# Fitting a nanobody to a PadR domain

The surface this nanobody covers is a mostly helical patch on the N-terminal domain of a PadR transcription regulator. Small and hydrophobic side chains lie side by side there, next to a loop and bordered by polar and charged residues.

Target sequence: MKGTHLGEFEELVLLTIASLVNNAYSVAICDELSKHAERTVKLGVVHAVLNRLEEKGLAKSELGEATATRGGKRKRFYVPTGAGKASLVRAKEIRDQLWQKIPNLTLKQI

Starting nanobody sequence: QVQLVESGGGSVQAGGSLRLSCVASGDTSGSGLLGWFRQAPGKEREGVAALLRVLGITYYADSVKGRFTVSLDNAKNTVYLQMNSLKPEDTALYYCAAGSILRGLYLGPASYDYWGQGTQVTVSA

Here is the predicted structure of the unmutated complex.
């Protein structure tokens, strides 16, 4: 079903949000995703995906406190919604089921 | 950097209960995955339980499902492992660990960057 599908990059961004405890703002998300996903990720792409995740109801955000380190600009912090959590769980279940069907595979490093 | 200190280990008879605690300190903002591991003498370290801090999802090894419960007290930065219906096979050195959910294998040690020193659990028949 379209509209309930979590794209691969959307999933990676949403997972990255879930990996950052009370610190998931766009720059931190971009840095963490680039580090762990072994991909070059541009901040503009992260912003576009964050907007799509909010439009789909999979993430929500709120402005944090202003700090001197950003010239008084407030960081926008993201968290997964209940729907976002369910989408991540479903995506992992599908992948796990497909991996289990691969004959004679040994996954020592996963 | 994250430091993890376990406590609550000890000796108990089979069928008994123990509650392990692990206090996390330092900058834990990048450590969204918390786990408990154990290692018996002569065996490989194995994942016991994991908790995803933001999502609140838990995972358990098949050998401990229904007997062990992992939980988190955010105010104290403390993760717990409640161990009920203990068996002699549960005898091991238990480690607390912290890492990233982005590595995907939550009961695998490769997902974890920081480790405690361990606390001994001994279950007698």
């Amino acid at each position: 079903m379209k509209g309930t599908h979590l794209g691969e990059f959307e999933e990676l961004v949403l997972l990255t949000i879930a990996s950052l405890v009370n610190n998931a703002y766009s720059v931190a998300i971009c840095d963490e995703l680039s580090k762990h996903a072994e991909r070059t990720v541009k901040l503009g792409v992260v912003h576009a995906v964050l907007n799509r995740l909010e439009e789909k109801g999979l993430a929500k955000s709120e402005l944090g406190e202003a700090t001197a380190t950003r010239g008084g600009k407030r960081k926008r912090f993201y968290v997964p919604t209940g729907a976002g959590k369910a989408s991540l769980v479903r995506a992992k279940e599908i992948r796990d089921q497909l991996w289990q069907k691969i004959p004679n595979l040994t996954l020592k490093q996963i | 950097q994250v430091q993890l200190v376990e406590s609550g280990g000890g000796s108990v008879q089979a069928g008994g209960s123990l509650r392990l605690s692990c206090v996390a300190s330092g900058d834990t903002s990048g450590s969204g995955l918390l786990g408990w591991f154990r290692q018996a003498p002569g065996k490989e370290r194995e994942g016991v339980a994991a908790l995803l801090r933001v999502l609140g999802i838990t995972y358990y090894a098949d050998s401990v499902k229904g007997r062990f419960t992992v939980s988190l007290d955010n105010a104290k930065n403390t993760v717990y492992l409640q161990m009920n219906s203990l068996k002699p096979e549960d005898t091991a050195l238990y480690y607390c660990a912290a890492g990233s959910i982005l590595r995907g294998l939550y009961l695998g040690p490769a997902s974890y960057d920081y480790w405690g020193q361990g606390t001994q659990v001994t279950v007698s028949a």

All structures and binding effects here are computed, and only experiments could confirm them. Residues are numbered sequentially along each chain, without an antibody numbering scheme.

At the start, the binder's CDR1 meets the target's loop at Val21 and Asn23. CDR2 covers the target's Ala18, Val21, Pro80, Lys85 and Leu88, while CDR3 reaches Leu15, Ala18, Ser19, His36, Lys92 and Ile110. Every replacement is made in the binder, on the best design so far, and is judged against that design.

## Design 1: L55F

Does L55F give the target a stronger partner?

Result: No, a much weaker one is predicted. Leu55 in CDR2 rests against the target's Ala18, Pro80, Lys85 and Leu88, and its backbone hydrogen-bonds to Lys85. With phenylalanine, the binder has no reliable placement. A broad, rigid ring probably fits this spot poorly, although it is hydrophobic too.

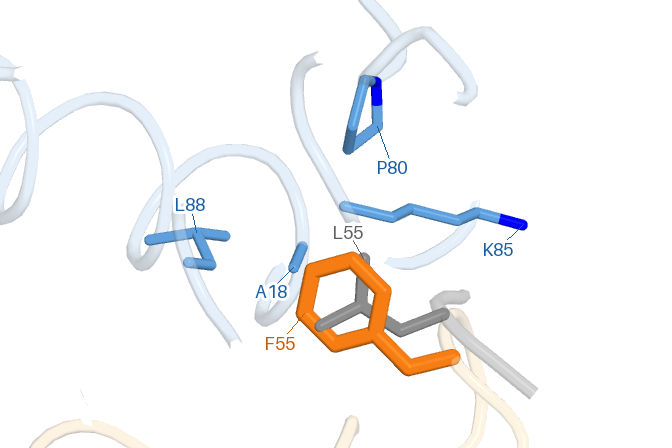
L55F near the target's Ala18, Pro80, Lys85 and Leu88, with the old side chain gray, the new one orange and target residues blue. Only one of the repeated predictions is pictured each time, with dashes for its possible hydrogen bonds; the description keeps to bonds found in a majority of the models.

## Design 2: L55F/I101L

What happens to binding with L55F/I101L?

Result: Predicted binding gets far weaker. Ile101 in CDR3 lies against the target's Leu15, Ala18 and Ser19, and leucine moves its branch one carbon outward. The complex is again uncertain. Phe55 does that much alone, so we learn little about Leu101.

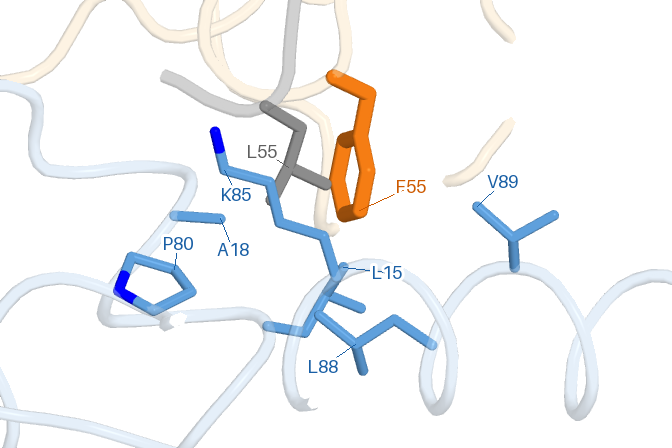
L55F, with the target's Leu15, Ala18, Pro80, Lys85, Leu88 and Val89.

## Design 3: R53K/L105T

Does R53K/L105T lose or gain affinity?

Result: It loses a great deal of predicted affinity. Arg53 in CDR2 leans on the target's Val21, and Leu105 in CDR3 on Ile110. Lysine keeps the charge but lacks arginine's flat tip, while threonine is shorter and more polar than leucine. No dependable complex emerges, and either replacement could be responsible.

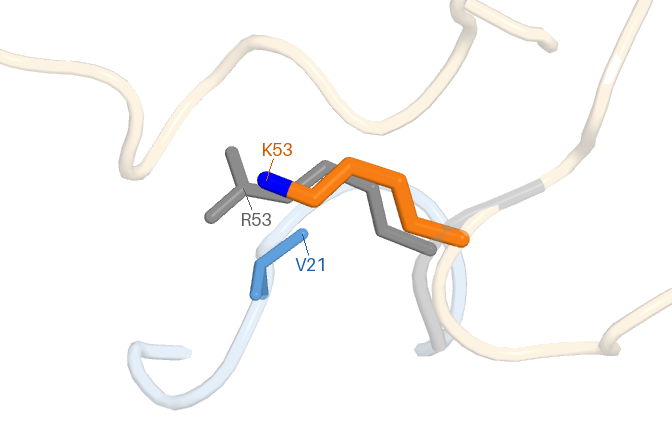
R53K beside the target's Val21.

## Design 4: L55K/L102Q

How does L55K/L102Q look for binding?

Result: Poor; modelled binding deteriorates sharply. Leu55 sits by the target's Lys85, and Leu102 in CDR3 covers Leu15, Ser19 and His36. The variant cannot be placed with confidence. Plausibly, polar groups are costly to bury where these leucines sit, and Lys55 may also repel the target's Lys85.

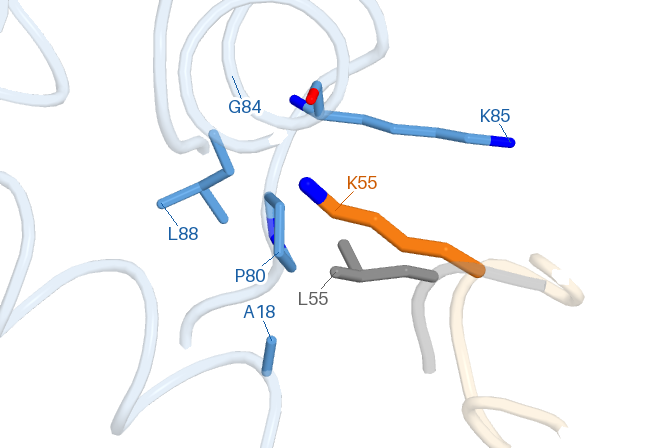
L55K, laid onto the earlier design's pose, near the target's Ala18, Pro80, Lys85 and Leu88.

## Design 5: G32H/S100T

What consequence does G32H/S100T have for binding?

Result: Binding is predicted to become much weaker. Gly32 in CDR1 grazes the target's Ser19 and Val21, while Ser100 in CDR3 brushes Ser19, Glu32 and His36. Both gain bulk, and the binding arrangement becomes unclear. A ring in place of glycine is the bigger change, but this pair cannot assign the cause.

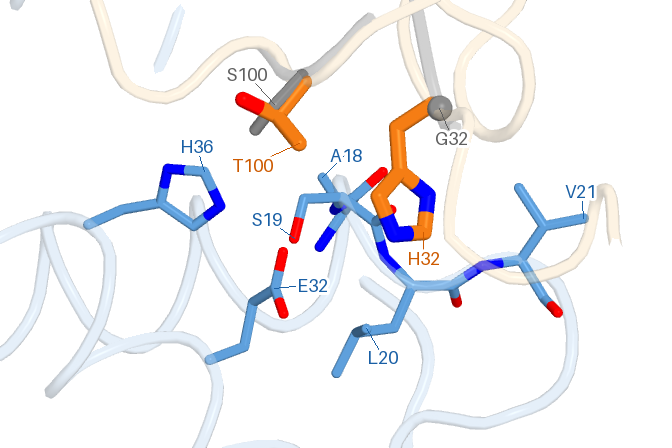
G32H/S100T, laid onto the earlier design's pose, near the target's Ser19, Val21, Glu32 and His36.

## Design 6: G30H/L55I

Does G30H/L55I make a stronger partner for the target?

Result: Yes, a stronger one is predicted, and both replacements are carried forward. Gly30 in CDR1 only skims the target's Ser19 and Glu32, whereas His30 settles against Leu20. Ile55 keeps the target's Ala18, Lys85 and Leu88 but gives up Pro80 and the backbone hydrogen bond. The binder's Ile57 now meets the target's Val89. New nonpolar contact may outweigh those losses, though neither replacement can be credited separately.

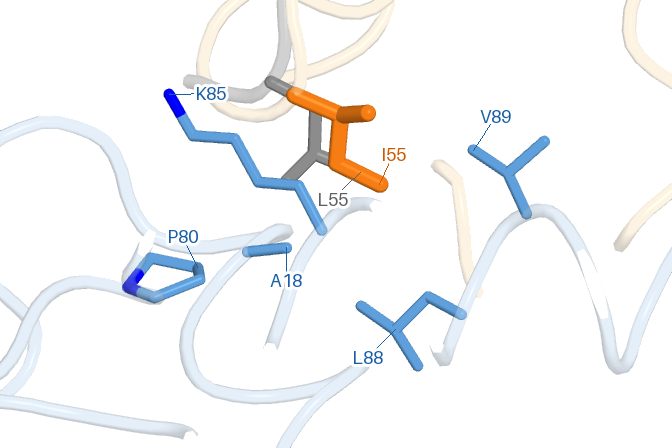
L55I among the target's Ala18, Pro80, Lys85, Leu88 and Val89.

## Design 7: L102I/Y106H

What happens if we go with L102I/Y106H?

Result: Computed binding gets much weaker. Leu102 now spans the target's Leu15, Ser19, Glu32 and His36, and Tyr106 in CDR3 lies against Lys92. The variant finds no convincing position. Isoleucine's branch near the backbone may fit badly, or histidine's smaller ring may cover the lysine chain less well.

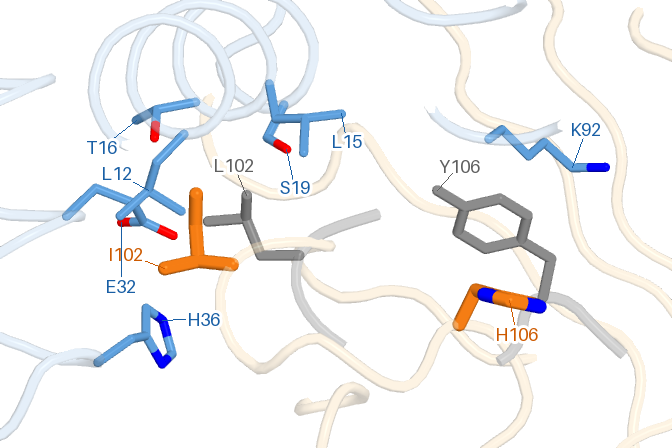
L102I/Y106H, with the target's Leu15, Ser19, Glu32, His36 and Lys92.

## Design 8: I57V

Is affinity lost or gained with I57V?

Result: Predicted affinity is gained, and Val57 is kept. Ile57 in CDR2 presses on the target's Val89, which valine, one carbon shorter, touches only lightly. The gain belongs to this replacement alone, yet the contacts do not explain it. Relief of crowding is one possibility.

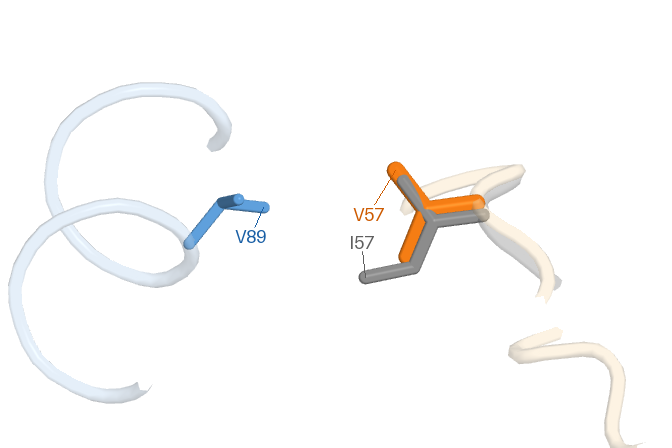
I57V beside the target's Val89.

## Design 9: I55F/I101L

How does I55F/I101L look?

Result: Poor, with a steep fall in predicted binding. Ile55 contacts the target's Ala18, Lys85 and Leu88, and Ile101 contacts Ala18 and Ser19. The variant has no trustworthy pose, as in Design 2, so the intervening replacements do not rescue this pair.

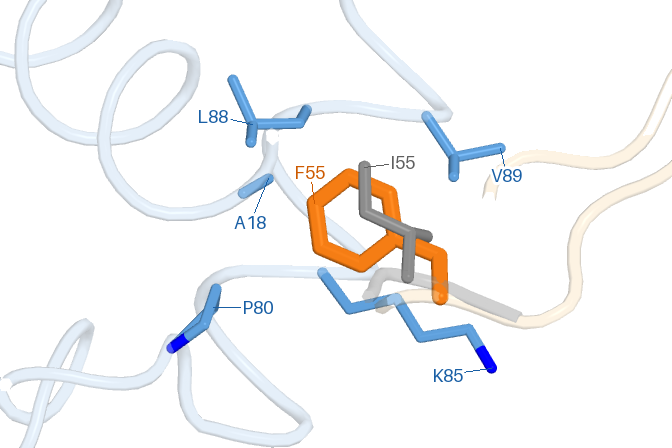
I55F, with the target's Ala18, Pro80, Lys85, Leu88 and Val89.

## Design 10: I101L/Y106F

What does I101L/Y106F do to binding?

Result: Modelled binding becomes weaker. Leu101 keeps the target's Ser19 but loses Ala18, while Phe106 still lies against Lys92. The lost contact suggests that isoleucine's shape suits position 101 better, although removing tyrosine's hydroxyl could also matter. A defined pose survives here, which points toward Phe55 as the larger problem in Design 9.

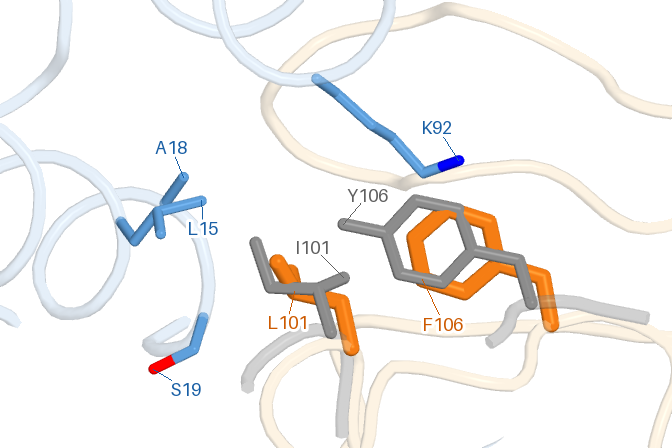
I101L/Y106F near the target's Leu15, Ala18, Ser19 and Lys92.

## Design 11: G32L/Y59W

Does G32L/Y59W offer the target a stronger partner?

Result: No, a far weaker one is expected. Gly32 sits just within reach of the target's Ser19 and Val21, and Tyr59 in CDR2 rests on Lys92. With both enlarged, the placement is unreliable. This echoes Design 5 and hints that position 32 has little room, but the tryptophan may contribute.

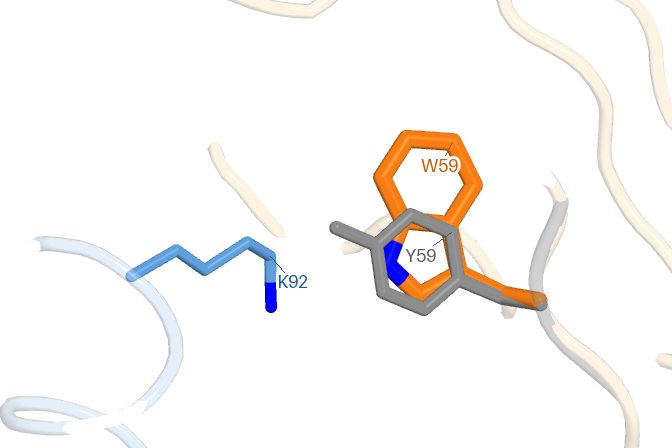
Y59W, laid onto the earlier design's pose, beside the target's Lys92.

## Design 12: S29Y/V54I

What becomes of binding with S29Y/V54I?

Result: It gets much weaker in the prediction. Ser29 in CDR1 makes a backbone-to-backbone hydrogen bond with the target's Val21 and contacts Asn23; Tyr29 merely brushes Val21 and Asn22. His30 takes over the bond and the Asn23 contact but leaves the target's Leu20.

Ile54 in CDR2 keeps valine's contacts with the target's Ala18, Val21 and Pro80, and adds a backbone hydrogen bond to Lys85. Meanwhile, Ile55 loses the target's Lys85, and Leu102 loses Ser19. The displaced CDR1 seems the likelier cause.

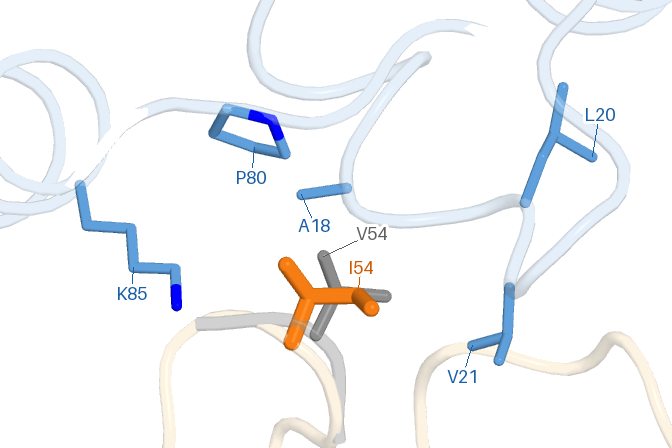
V54I among the target's Ala18, Leu20, Val21, Pro80 and Lys85.

## Design 13: I101F/G108P

Does I101F/G108P lose affinity or gain it?

Result: It loses predicted affinity by a wide margin. Phe101 keeps the target's Ala18 and Ser19 and adds Leu15, while position 108 in CDR3 makes no lasting target contact either way. The contacts do not account for the loss. Proline might strain the loop, or the ring might fit awkwardly.

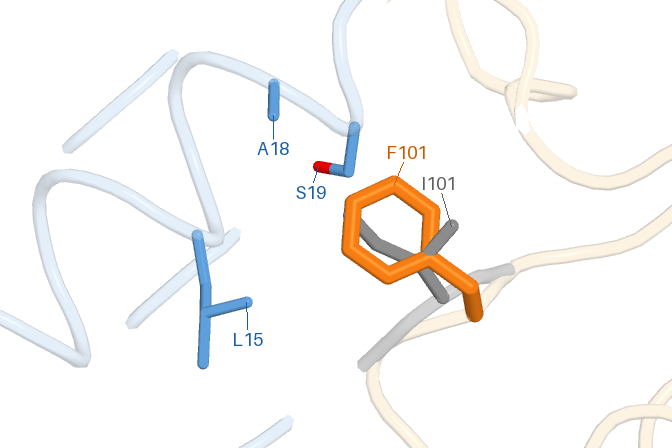
I101F against the target's Leu15, Ala18 and Ser19.

## Design 14: V54L/I55F

How does binding look with V54L/I55F?

Result: Poor; it is computed to deteriorate greatly. Val54 and Ile55 together cover the target's Ala18, Val21, Pro80, Lys85 and Leu88. Enlarging both leaves the complex unresolved. That has happened in every design with Phe55, so Leu54 cannot be judged separately.

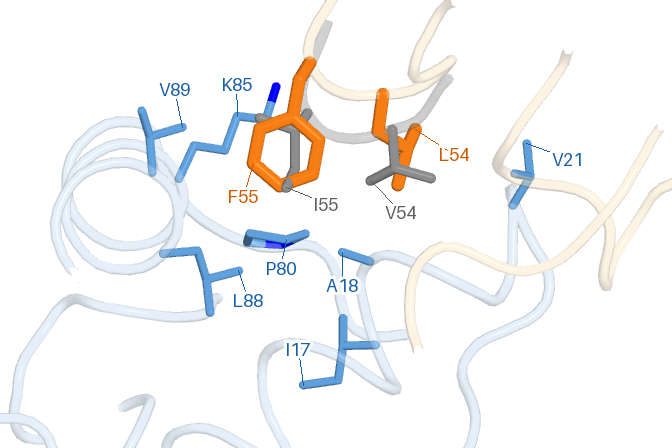
V54L/I55F, with the target's Ala18, Val21, Pro80, Lys85 and Leu88.

## Design 15: S29T/R103I

What consequence does S29T/R103I have?

Result: Predicted binding becomes weaker. Thr29 preserves serine's backbone bond to the target's Val21 and its contact with Asn23. In CDR3, Ile103 loses arginine's faint touch on the target's His36, and the backbone of Gly104 gains a hydrogen bond to Lys92. These small shifts give no clear explanation.

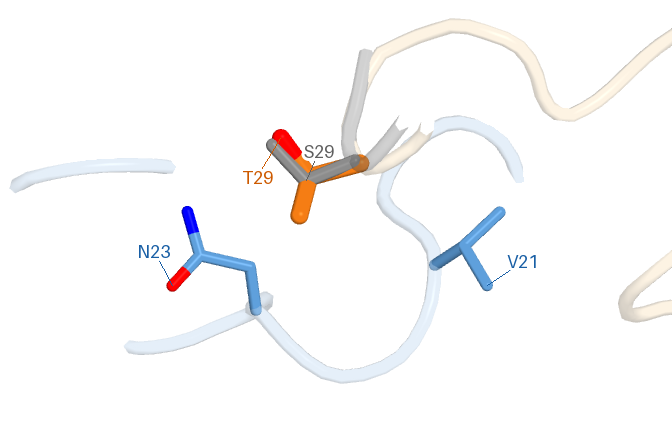
S29T beside the target's Val21 and Asn23.

## Design 16: S31D/R53H

Does S31D/R53H give the target a stronger partner?

Result: No, a much weaker one is modelled. Asp31 in CDR1 grazes the target's Val21, as serine does, and also Ser19. His53 retains arginine's contact with Val21. With contacts so similar, the cause may lie in charge: the pair adds a negative group and removes a positive one.

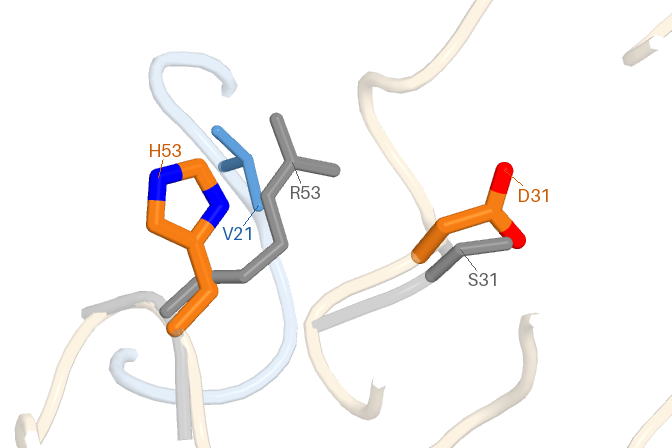
S31D/R53H near the target's Val21.

## Design 17: S29F

What happens to binding with S29F?

Result: It is predicted to get far weaker. Phe29 loses serine's backbone bond to the target's Val21 and its contact with Asn23, keeping only a glancing touch on Val21. His30 again leaves the target's Leu20 and bonds to Val21, this time contacting Asn22. Val54 loses the target's Val21, and Ile55 loses Lys85.

This lone replacement resembles Design 12, suggesting that an aromatic ring at position 29 pushes CDR1 out of register and disturbs CDR2 as well.

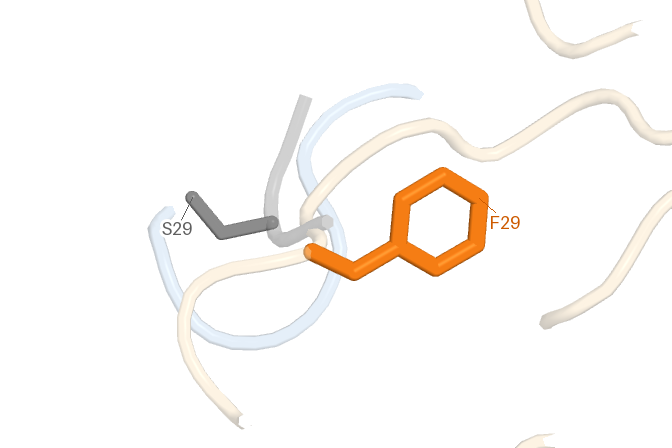
S29F, with the old binder laid onto the new pose and no target residue close enough to be drawn.

## Design 18: S100T/L102M

Is affinity lost or gained with S100T/L102M?

Result: Predicted affinity is gained, and both replacements are kept. Thr100 brushes the target's Ser19, Glu32 and His36, just as serine does. Met102 retains the target's Leu15, Ser19 and His36, and trades Glu32 for Thr16. Its flexible, nonpolar chain may follow this surface better, though the two replacements are not separated. Thr100 is evidently tolerated here, which casts more suspicion on His32 in Design 5.

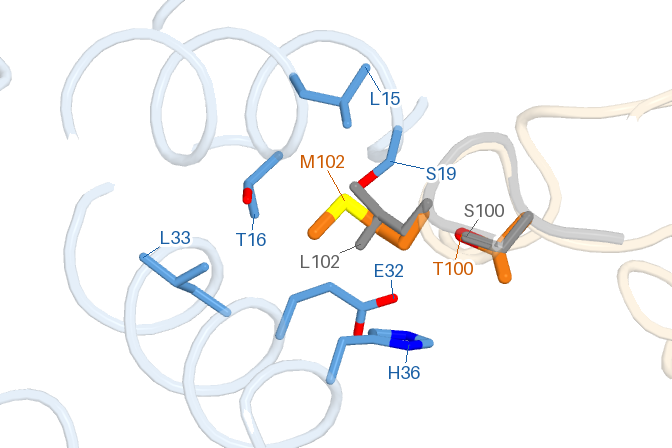
S100T/L102M among the target's Leu15, Thr16, Ser19, Glu32, Leu33 and His36.

## The final design

Design 18 is the best overall, carrying G30H/L55I/I57V/S100T/L102M. It is predicted to bind far better than the starting nanobody, with a confidently modelled interface.

Final sequence: QVQLVESGGGSVQAGGSLRLSCVASGDTSHSGLLGWFRQAPGKEREGVAALLRVIGVTYYADSVKGRFTVSLDNAKNTVYLQMNSLKPEDTALYYCAAGTIMRGLYLGPASYDYWGQGTQVTVSA

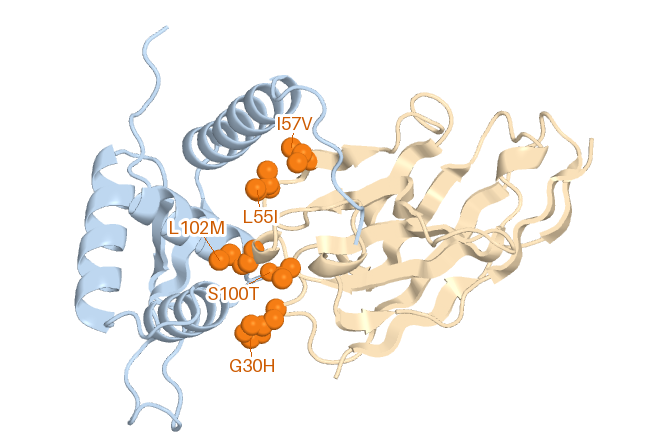
The whole final complex, with the target pale blue, the binder pale orange and side chains that differ from the start as orange spheres.

## What this target wants

The predictions favor a close-fitting, largely aliphatic center. In CDR2, Val54 and Ile55 cover the target's Ala18, Val21, Pro80, Lys85 and Leu88, with Val54's backbone bonded to Lys85. Position 57 does better with valine than with isoleucine. In CDR3, Ile101 and the flexible Met102, alongside Thr100, cover the target's Leu15, Thr16, Ala18, Ser19 and His36.

Around that center, they favor a small residue at position 29, keeping its backbone bond to the target's Val21 while His30 rests on Leu20. Arg53 stays against the target's Val21, and the ring of Tyr106 against Lys92.

The clearest things to avoid are phenylalanine at position 55 and aromatic rings at 29. Paired replacements also argue, less firmly, against bulk at 32, charged or polar groups at 55 and 102, and changes to Arg53 or Ile101. On this surface, predicted binding appears to depend more on a side chain's shape than on how much extra area it can touch.